Side-chain substitutions in a minibinder against a Lentimicrobiaceae toxin

The binder covered a surface of a Lentimicrobiaceae bacterium toxin where a strand near the N terminus runs beside helices. Aliphatic and aromatic side chains make up much of this surface, with charged residues around them. All structures and effects on binding described here came from computation, and none was measured.

Target sequence: MFDLIFSKKAVDDLAEIWKYTANKWSIKQAEDYYSIIISSCRKISTNPFLYGTKYNEIIEGLFGCRIKEHVVFYKIENDKILVIRILHGRMDFKNNLG

Starting binder, 80 residues: MKLIVDKKYTEVTLIENGVEEVFLLESSYEDNGFTVYVYRNPDAEEESEAIREVVFLRGHAFISQPSGDFPLRLVEYVKR

Predicted structure:
Amino acid sequence: MFDLIFSKKAVDDLAEIWKYTANKWSIKQAEDYYSIIISSCRKISTNPFLYGTKYNEIIEGLFGCRIKEHVVFYKIENDKILVIRILHGRMDFKNNLG
Amino acid sequence: MKLIVDKKYTEVTLIENGVEEVFLLESSYEDNGFTVYVYRNPDAEEESEAIREVVFLRGHAFISQPSGDFPLRLVEYVKR
């Protein structure tokens, strides 16, 4: 199993997703969605090459895995998974990652 | 790895492979709307091993590496 580590911006992304979901829908829905995102990140860490799609056109070595309305962007470094960002699927990935 | 934190966030115990390491709250600061808790192991021999920065978010803890660098490691924690 790969160690799962998060960039500071990725932690910020998680907090913003929770706040947005809670304000727009409900606290329960925010907790549920947060839990889905976290469990999916743990699933990625079990087999990161299997669950991810390559996004080399944005950043060399970048992977992305869609989770409902968001894409978890990560890199694989040795025995670690670095989650770089968690962006809404309708965002400009190049502009937000580049 | 597991983290045990007291109710006032003044002490964390990091447990890895059956080894416990105790850190005491030294300071905190705000970063992008988060409170970052800075803990110090008073018994650490090297400064690079003495400090951990921790963000608590929605039942999880994101903890800095021993070198004190980003990124943050996701760990489970228990409140006691």

At the start, binder Phe62 lay against target Phe6, Val11 and Leu14, while binder Leu57, Arg58 and His60 gathered around target Tyr34. The backbone of binder Leu72 was hydrogen-bonded to that of target Phe6. Each step altered the template, meaning the best binder so far, and was judged against it.

1. F34K, L57Q, F62S and P71I together reduced predicted binding. The variant could not be placed reliably on the target, so its contacts are unknown. Three hydrophobic strand residues that had faced the target became polar, a plausible cause, although no single substitution could be blamed. The starting design remained the template.

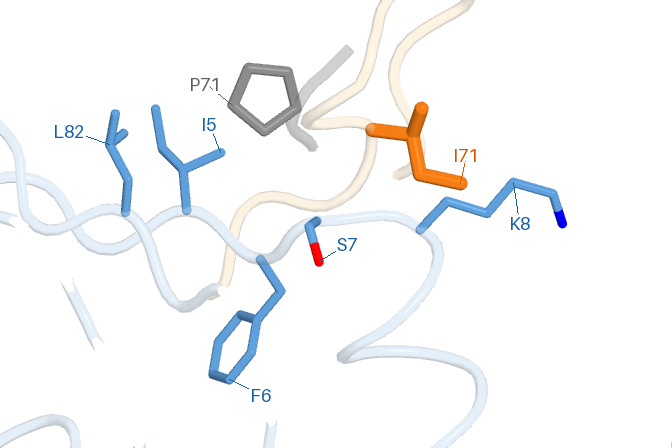
P71I near target Ile5 and Leu82, with the old side chain gray, the new one orange and target residues blue. Here and below, any dashes link polar atoms that lie close in one sampled model; the discussion ignores those that don't recur across predictions.

2. R58Y left predicted binding essentially unchanged and was not kept. Tyrosine in this binder loop rested against target Trp18 and Tyr34, as arginine had, but gave up the salt bridge to target Glu31. That ion pair therefore seemed dispensable.

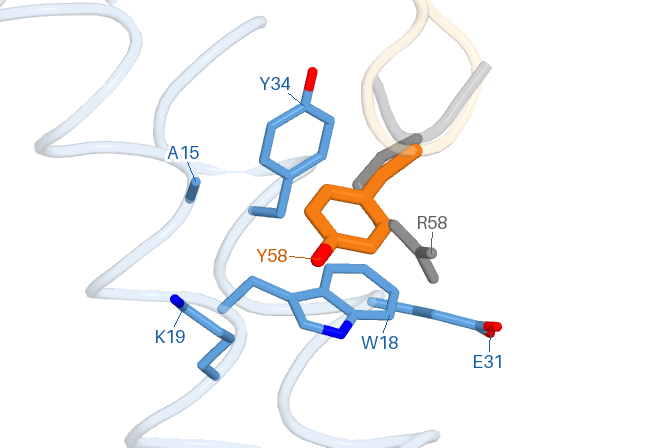
R58Y beside target Trp18, Glu31 and Tyr34.

3. D31Y with R58M was neither favored nor disfavored by the calculation. In binder strand 3, Tyr31 only grazed target Lys8, with which aspartate had formed a salt bridge. Binder Met58 lay along target Trp18, Glu31 and Tyr34. The starting design apparently tolerated losing both charges, and it stayed the template.

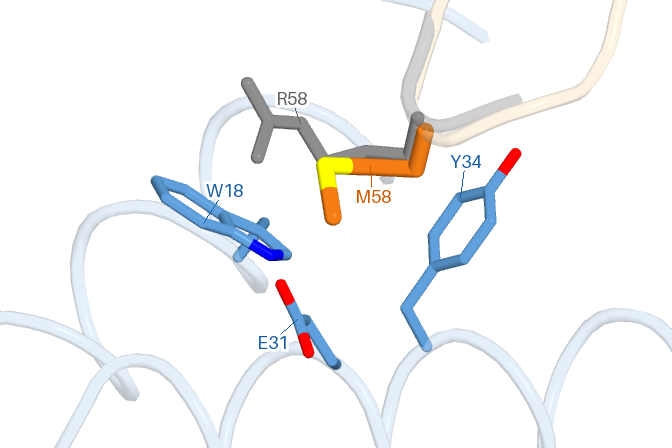
R58M with target Trp18, Glu31 and Tyr34.

4. F62K was predicted to weaken binding greatly and was rejected. The phenylalanine had projected from strand 6 onto target Phe6, Val11 and Leu14, whereas the lysine variant had no dependable binding geometry. Burying a charge among nonpolar groups is costly, and this patch probably needs a hydrophobic partner.

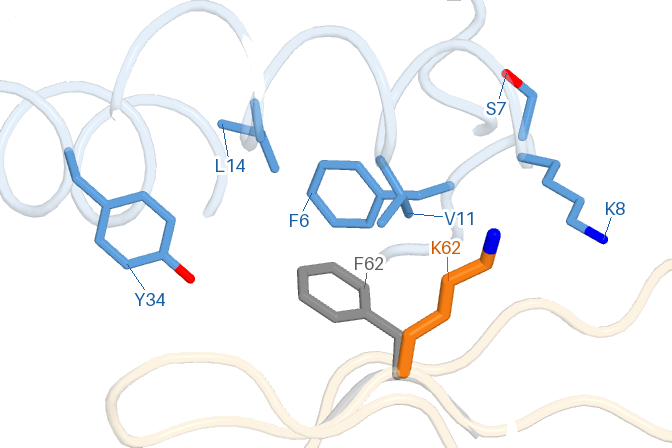
F62K, overlaid on the earlier pose, among target Phe6, Val11 and Leu14.

5. N17D, D31S, R58T and P71V made no appreciable difference to predicted binding, and the template stood. Binder position 17 had no lasting target contact before or after. Binder Ser31 and Thr58 lacked the former salt bridges, and Thr58 no longer reached target Trp18. Valine kept proline's contacts with target Ile5 and Leu82, while a backbone hydrogen bond appeared between binder Phe70 and target Lys8, perhaps offsetting the losses.

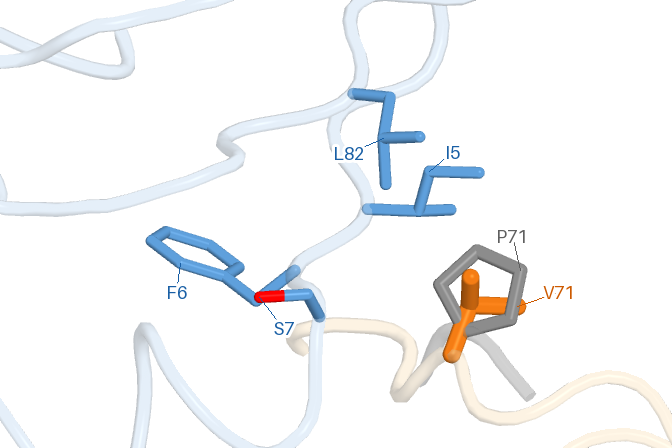
P71V next to target Ile5 and Leu82.

6. F34K with P71L improved predicted binding, and this variant became the template. In strand 4, binder Phe34 had lain against target Asp12 and Ala15; lysine paired with the charge of Asp12 and touched target Val11 and Ala15. Binder Leu71 retained the loop's contacts with target Ile5 and Leu82, and the bond from binder Phe70 to target Lys8 appeared again. Removing proline may have freed the loop to form it, but the gain could not be divided between the substitutions.

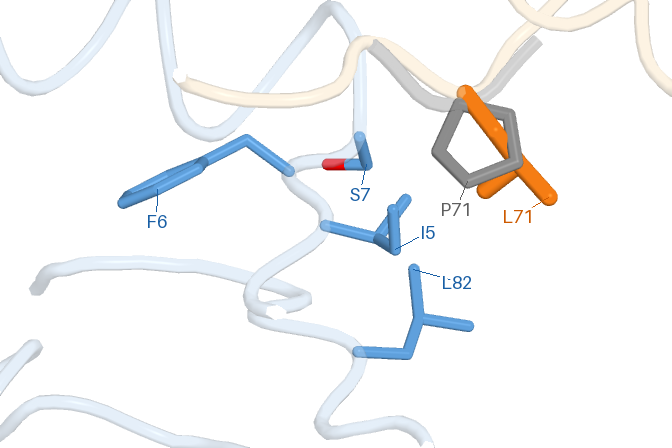
P71L alongside target Ile5 and Leu82.

7. After L71M, predicted binding was about the same. Methionine covered target Ile5 and Leu82, like leucine, and also reached target Ser7. The extra reach brought no evident benefit, so leucine was retained.

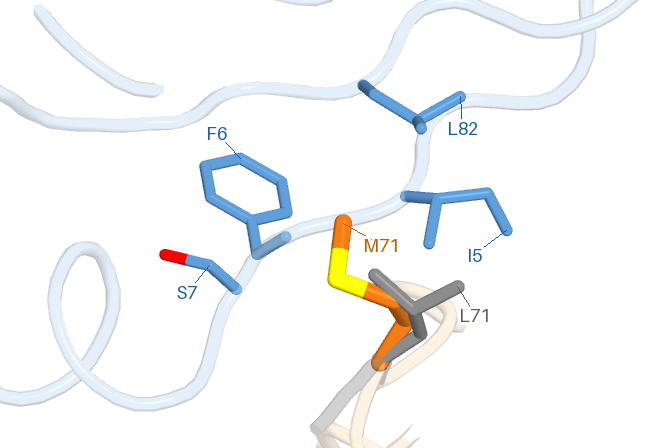
L71M with target Ile5, Ser7 and Leu82.

8. K34L was favored by the calculation and entered the template. Leucine kept the contacts with target Val11 and Ala15 while surrendering the salt bridge to target Asp12. Nearby, binder Asp31 settled against target Lys8, gaining a salt bridge and a backbone hydrogen bond. A compact aliphatic group probably suited this nonpolar stretch of helix, and removing a positive charge near Lys8 may also have helped.

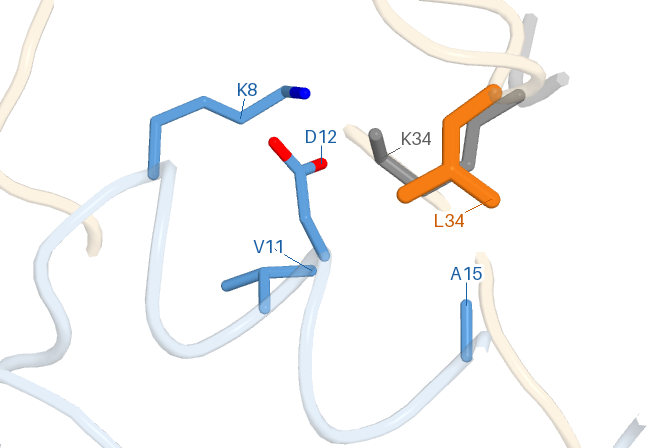
K34L facing target Lys8, Val11, Asp12 and Ala15.

9. The variant carrying L57V and L74Q was expected to be a much weaker binder and was discarded. In strand 5, the shorter Val57 still held target Tyr34 but lost target Leu14 and Ala15. In strand 7, Gln74 lost leucine's contacts with target Phe6 and Ile38 and its backbone bond to target Leu4. The binder shifted on the target, plausibly because hydrophobic support had been withdrawn at both sites.

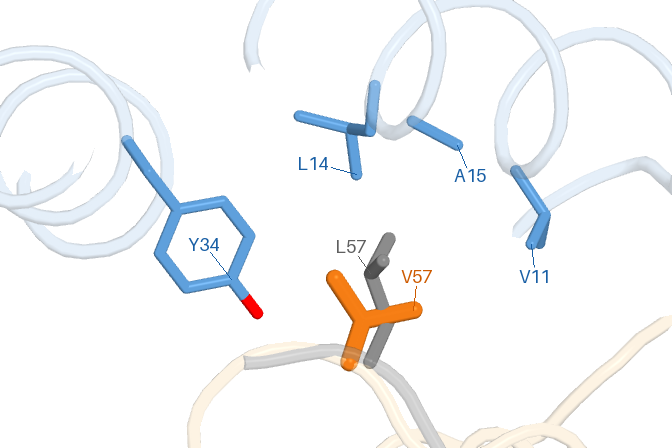
L57V near target Leu14, Ala15 and Tyr34.

10. E45T and R73L were together disfavored by the calculation and not adopted. Binder loop position 45 made no persistent target contact in either form. In strand 7, Arg73 had paired with target Asp3 and leaned on target Ile5, and leucine did neither. The backbone bond of binder Phe70 also moved from target Lys8 to Phe6. These changes made R73L the likelier cause.

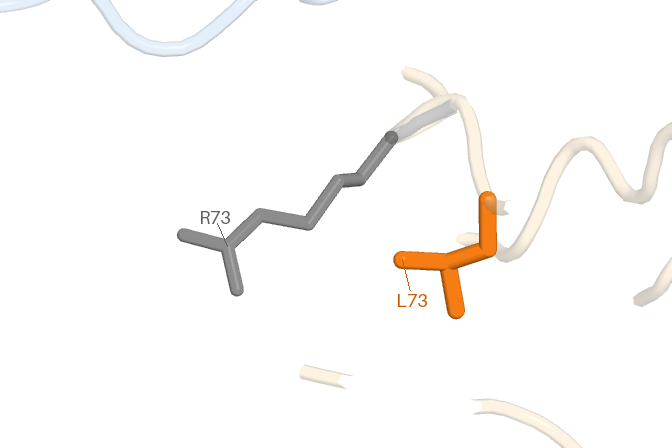
R73L, with the old binder overlaid on the new pose and no target residue near enough to draw.

11. Combining V36M with L57P reduced predicted binding, so the template was kept. Met36 in binder strand 4 made fuller contact with target Lys8 than valine had. Binder Pro57, however, lost target Leu14 and Ala15 and the backbone hydrogen bond to target Tyr34. Proline lacks an amide hydrogen and fits strands poorly, which may explain the result.

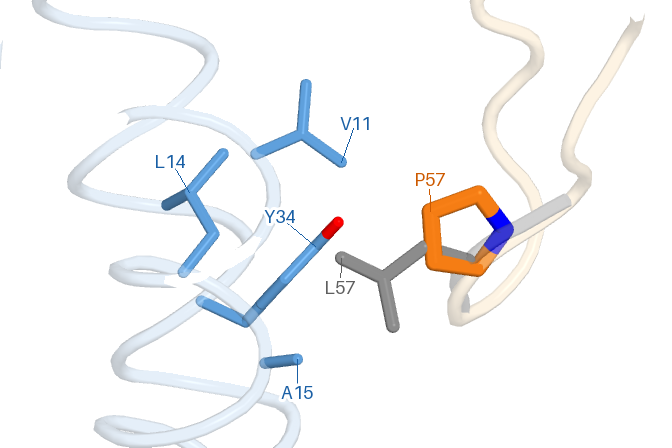
L57P beside target Leu14, Ala15 and Tyr34.

12. L57F, H60Q, F70G and L72Y left predicted binding roughly level and were not carried forward. Binder Phe57 traded target Leu14 for Trp18, and Gln60 in strand 6 stayed against target Tyr34 and Ile38 without histidine's hydrogen bond. Binder Gly70 lost the backbone bond to target Lys8, while Tyr72 reproduced leucine's contacts. Small gains and losses may have cancelled.

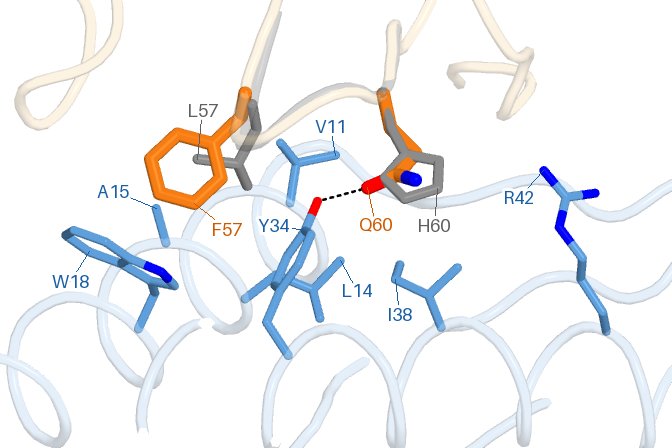
L57F and H60Q among target Leu14, Trp18, Tyr34 and Ile38.

13. F62Y with L72W was strongly disfavored by the calculation and dropped. Both residues preserved the earlier contacts, and binder Tyr62 added a hydrogen bond to target Tyr34. Elsewhere, binder Asp31 loosened from target Lys8, and binder Leu74 left target Ile38. The contacts did not fully explain so large a decline; a hydroxyl in the nonpolar patch or the bulk of tryptophan could have contributed.

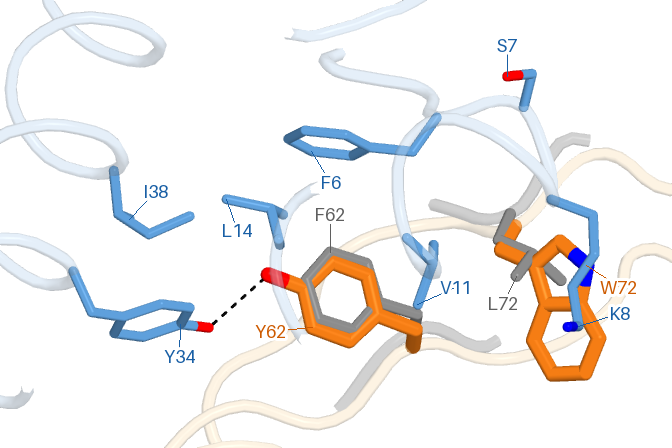
F62Y and L72W with target Phe6, Lys8, Val11, Leu14 and Tyr34.

14. D31N was predicted to weaken binding, and aspartate stayed. Although similar in shape, the neutral asparagine lost both the salt bridge and the backbone hydrogen bond to target Lys8, which turned to binder Tyr29 and Glu53. Replacing Asp31 had been tolerated in steps 3 and 5, so its value probably depended on the closer fit that arose with binder Leu34.

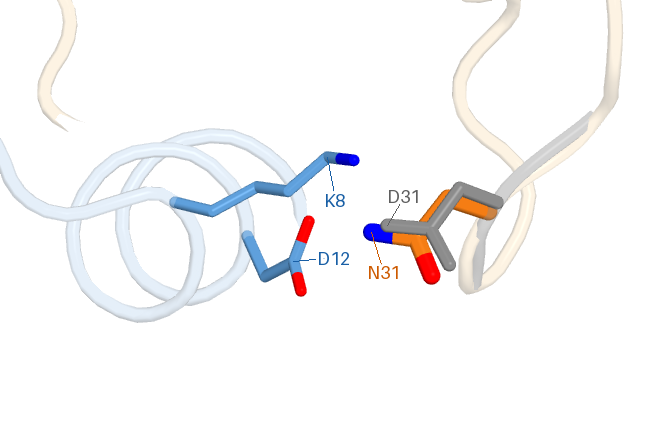
D31N near target Lys8 and Asp12.

15. With L34Y, L57I, H60F and L72N, predicted binding was greatly reduced, and none was kept. The new tyrosine hydrogen-bonded to target Asp12 but left target Val11, which binder Asn72 now touched while keeping its backbone bond to target Phe6. Binder Ile57 lost target Leu14 and Ala15, and neither it nor Phe60 hydrogen-bonded to target Tyr34. The added polar contacts apparently could not repay the poorer fit against the helices.

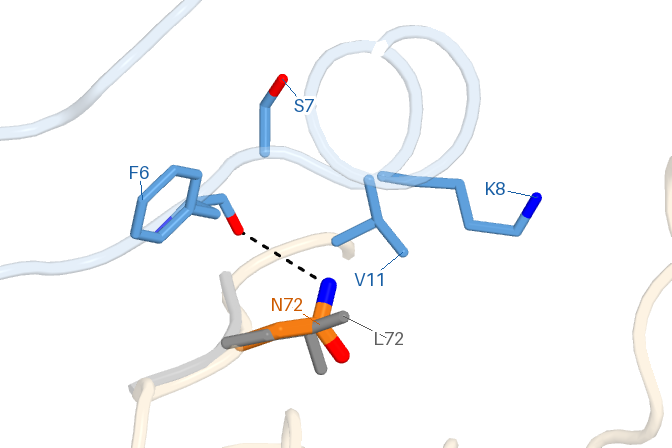
L72N alongside target Phe6, Lys8 and Val11.

16. V55T, H60Q, L71I and E76M were expected to give a far weaker binder and were set aside. Binder Thr55 lost valine's marginal contacts, and Ile71 no longer reached target Leu82. Binder Met76 could not maintain the salt bridge to target Arg42, although Gln60 hydrogen-bonded to that arginine. Binder Leu34 and Arg73 also lost contacts, so the damage may have been cumulative.

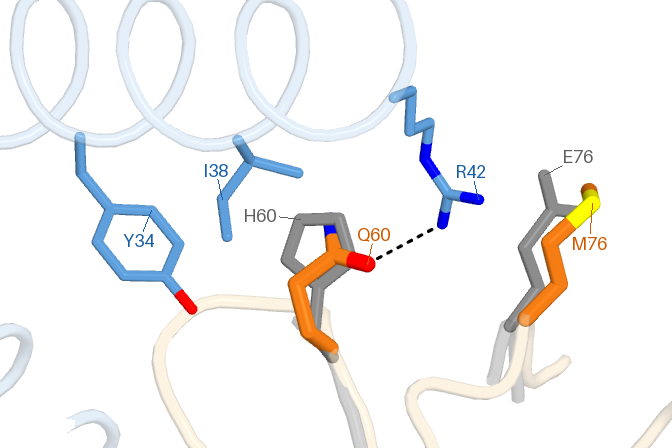
H60Q and E76M facing target Tyr34, Ile38 and Arg42.

17. The calculation disfavored R58F with F62Y, leaving the template as it was. Binder Phe58 made the same contacts as the tolerated tyrosine of step 2. Binder Tyr62 again hydrogen-bonded to target Tyr34, while Leu57 lost its close fit with target Leu14 and Tyr34. Taken with step 13, this pointed to the added hydroxyl, though F62Y was never tested alone.

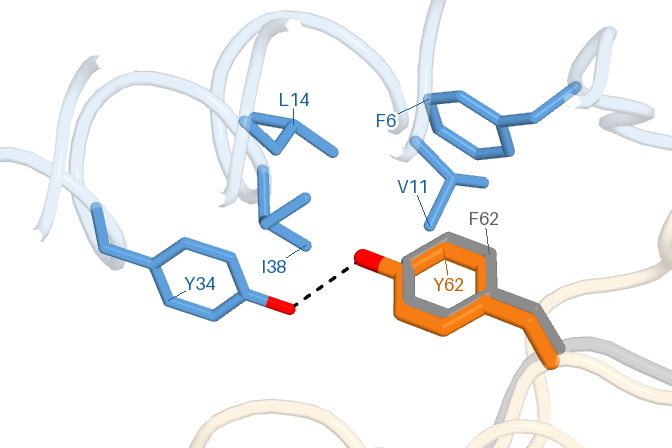
F62Y among target Phe6, Val11, Leu14 and Tyr34.

18. L57F alone left predicted binding practically unchanged, and leucine remained. The ring contacted target Ala15, Trp18 and Tyr34 and preserved the backbone hydrogen bond to Tyr34. Reaching Trp18 seemingly compensated for leaving target Leu14, an exchange that valine, proline and isoleucine had not made.

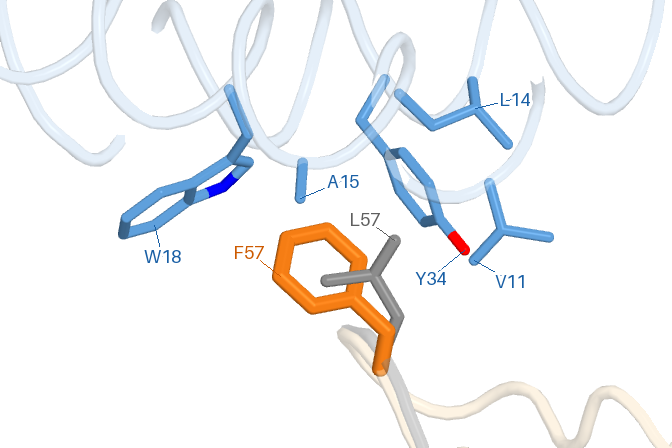
L57F with target Leu14, Ala15, Trp18 and Tyr34.

19. H60N, F70G, L72Y and L74I were predicted to strengthen binding, and all were adopted. Binder Asn60 kept the hydrogen bond to target Tyr34 without histidine's nonpolar contacts. Binder Ile74 nestled against target Leu4, Phe6 and Ile38 but lacked the backbone bond to Leu4. Binder Gly70 and Tyr72 behaved much as in step 12, and Glu76 lost its salt bridge to target Arg42. Comparison with that step suggested a benefit from H60N or L74I, but neither was isolated.

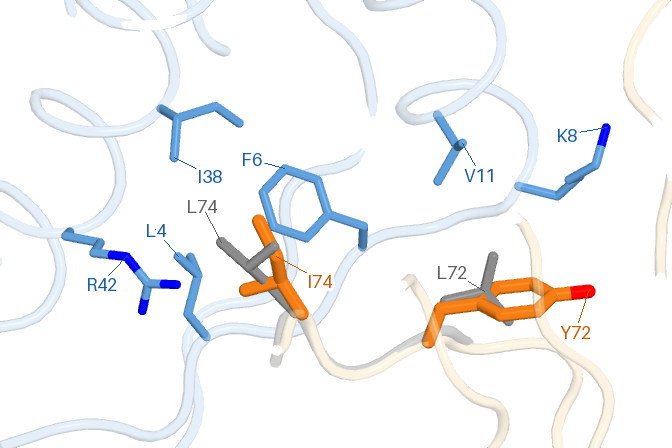
L74I and L72Y beside target Leu4, Phe6, Lys8 and Ile38.

The product of step 19 was the best design overall. It carried F34L, H60N, F70G, P71L, L72Y and L74I, had a confidently modelled interface, and was expected to be a much stronger binder than the starting design.

Final sequence: MKLIVDKKYTEVTLIENGVEEVFLLESSYEDNGLTVYVYRNPDAEEESEAIREVVFLRGNAFISQPSGDGLYRIVEYVKR

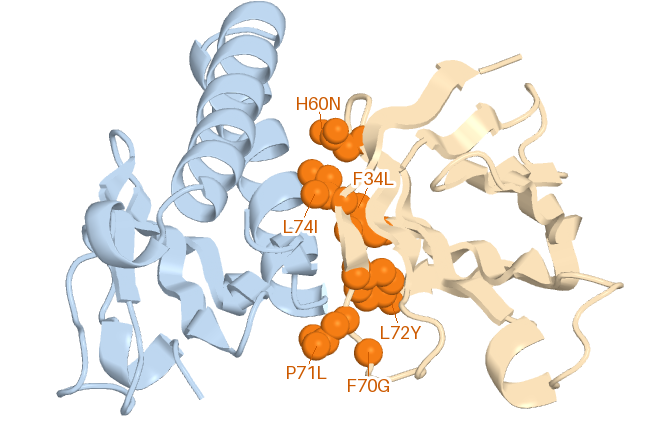
The final complex, with the target pale blue, the binder pale orange and side chains that differ from the start as orange spheres.

For this target, the predictions favored a hydrophobic center on the binder: phenylalanine at 62 against target Phe6, Val11 and Leu14; leucine at 34 over target Val11 and Ala15; leucine or phenylalanine at 57 beside target Tyr34; and isoleucine or leucine at 74 against target Phe6 and Ile38. Along the target strand, the favored designs kept a backbone hydrogen bond from binder position 72, with leucine or methionine serving equally at 71. The preferred polar residues were binder Asp31 opposite target Lys8, binder Arg73 beside target Ile5, and asparagine or histidine at 60 as a partner for target Tyr34. Binder position 58 accepted varied side chains.

The predictions argued directly against lysine at 62 and, once Leu34 was present, against neutralizing Asp31. Combined substitutions also cautioned against serine or tyrosine at 62, proline, glutamine or β-branched residues at 57, leucine at 73 and glutamine at 74. In general, they favored preserving the close nonpolar fit over adding a hydrogen bond or salt bridge at its expense.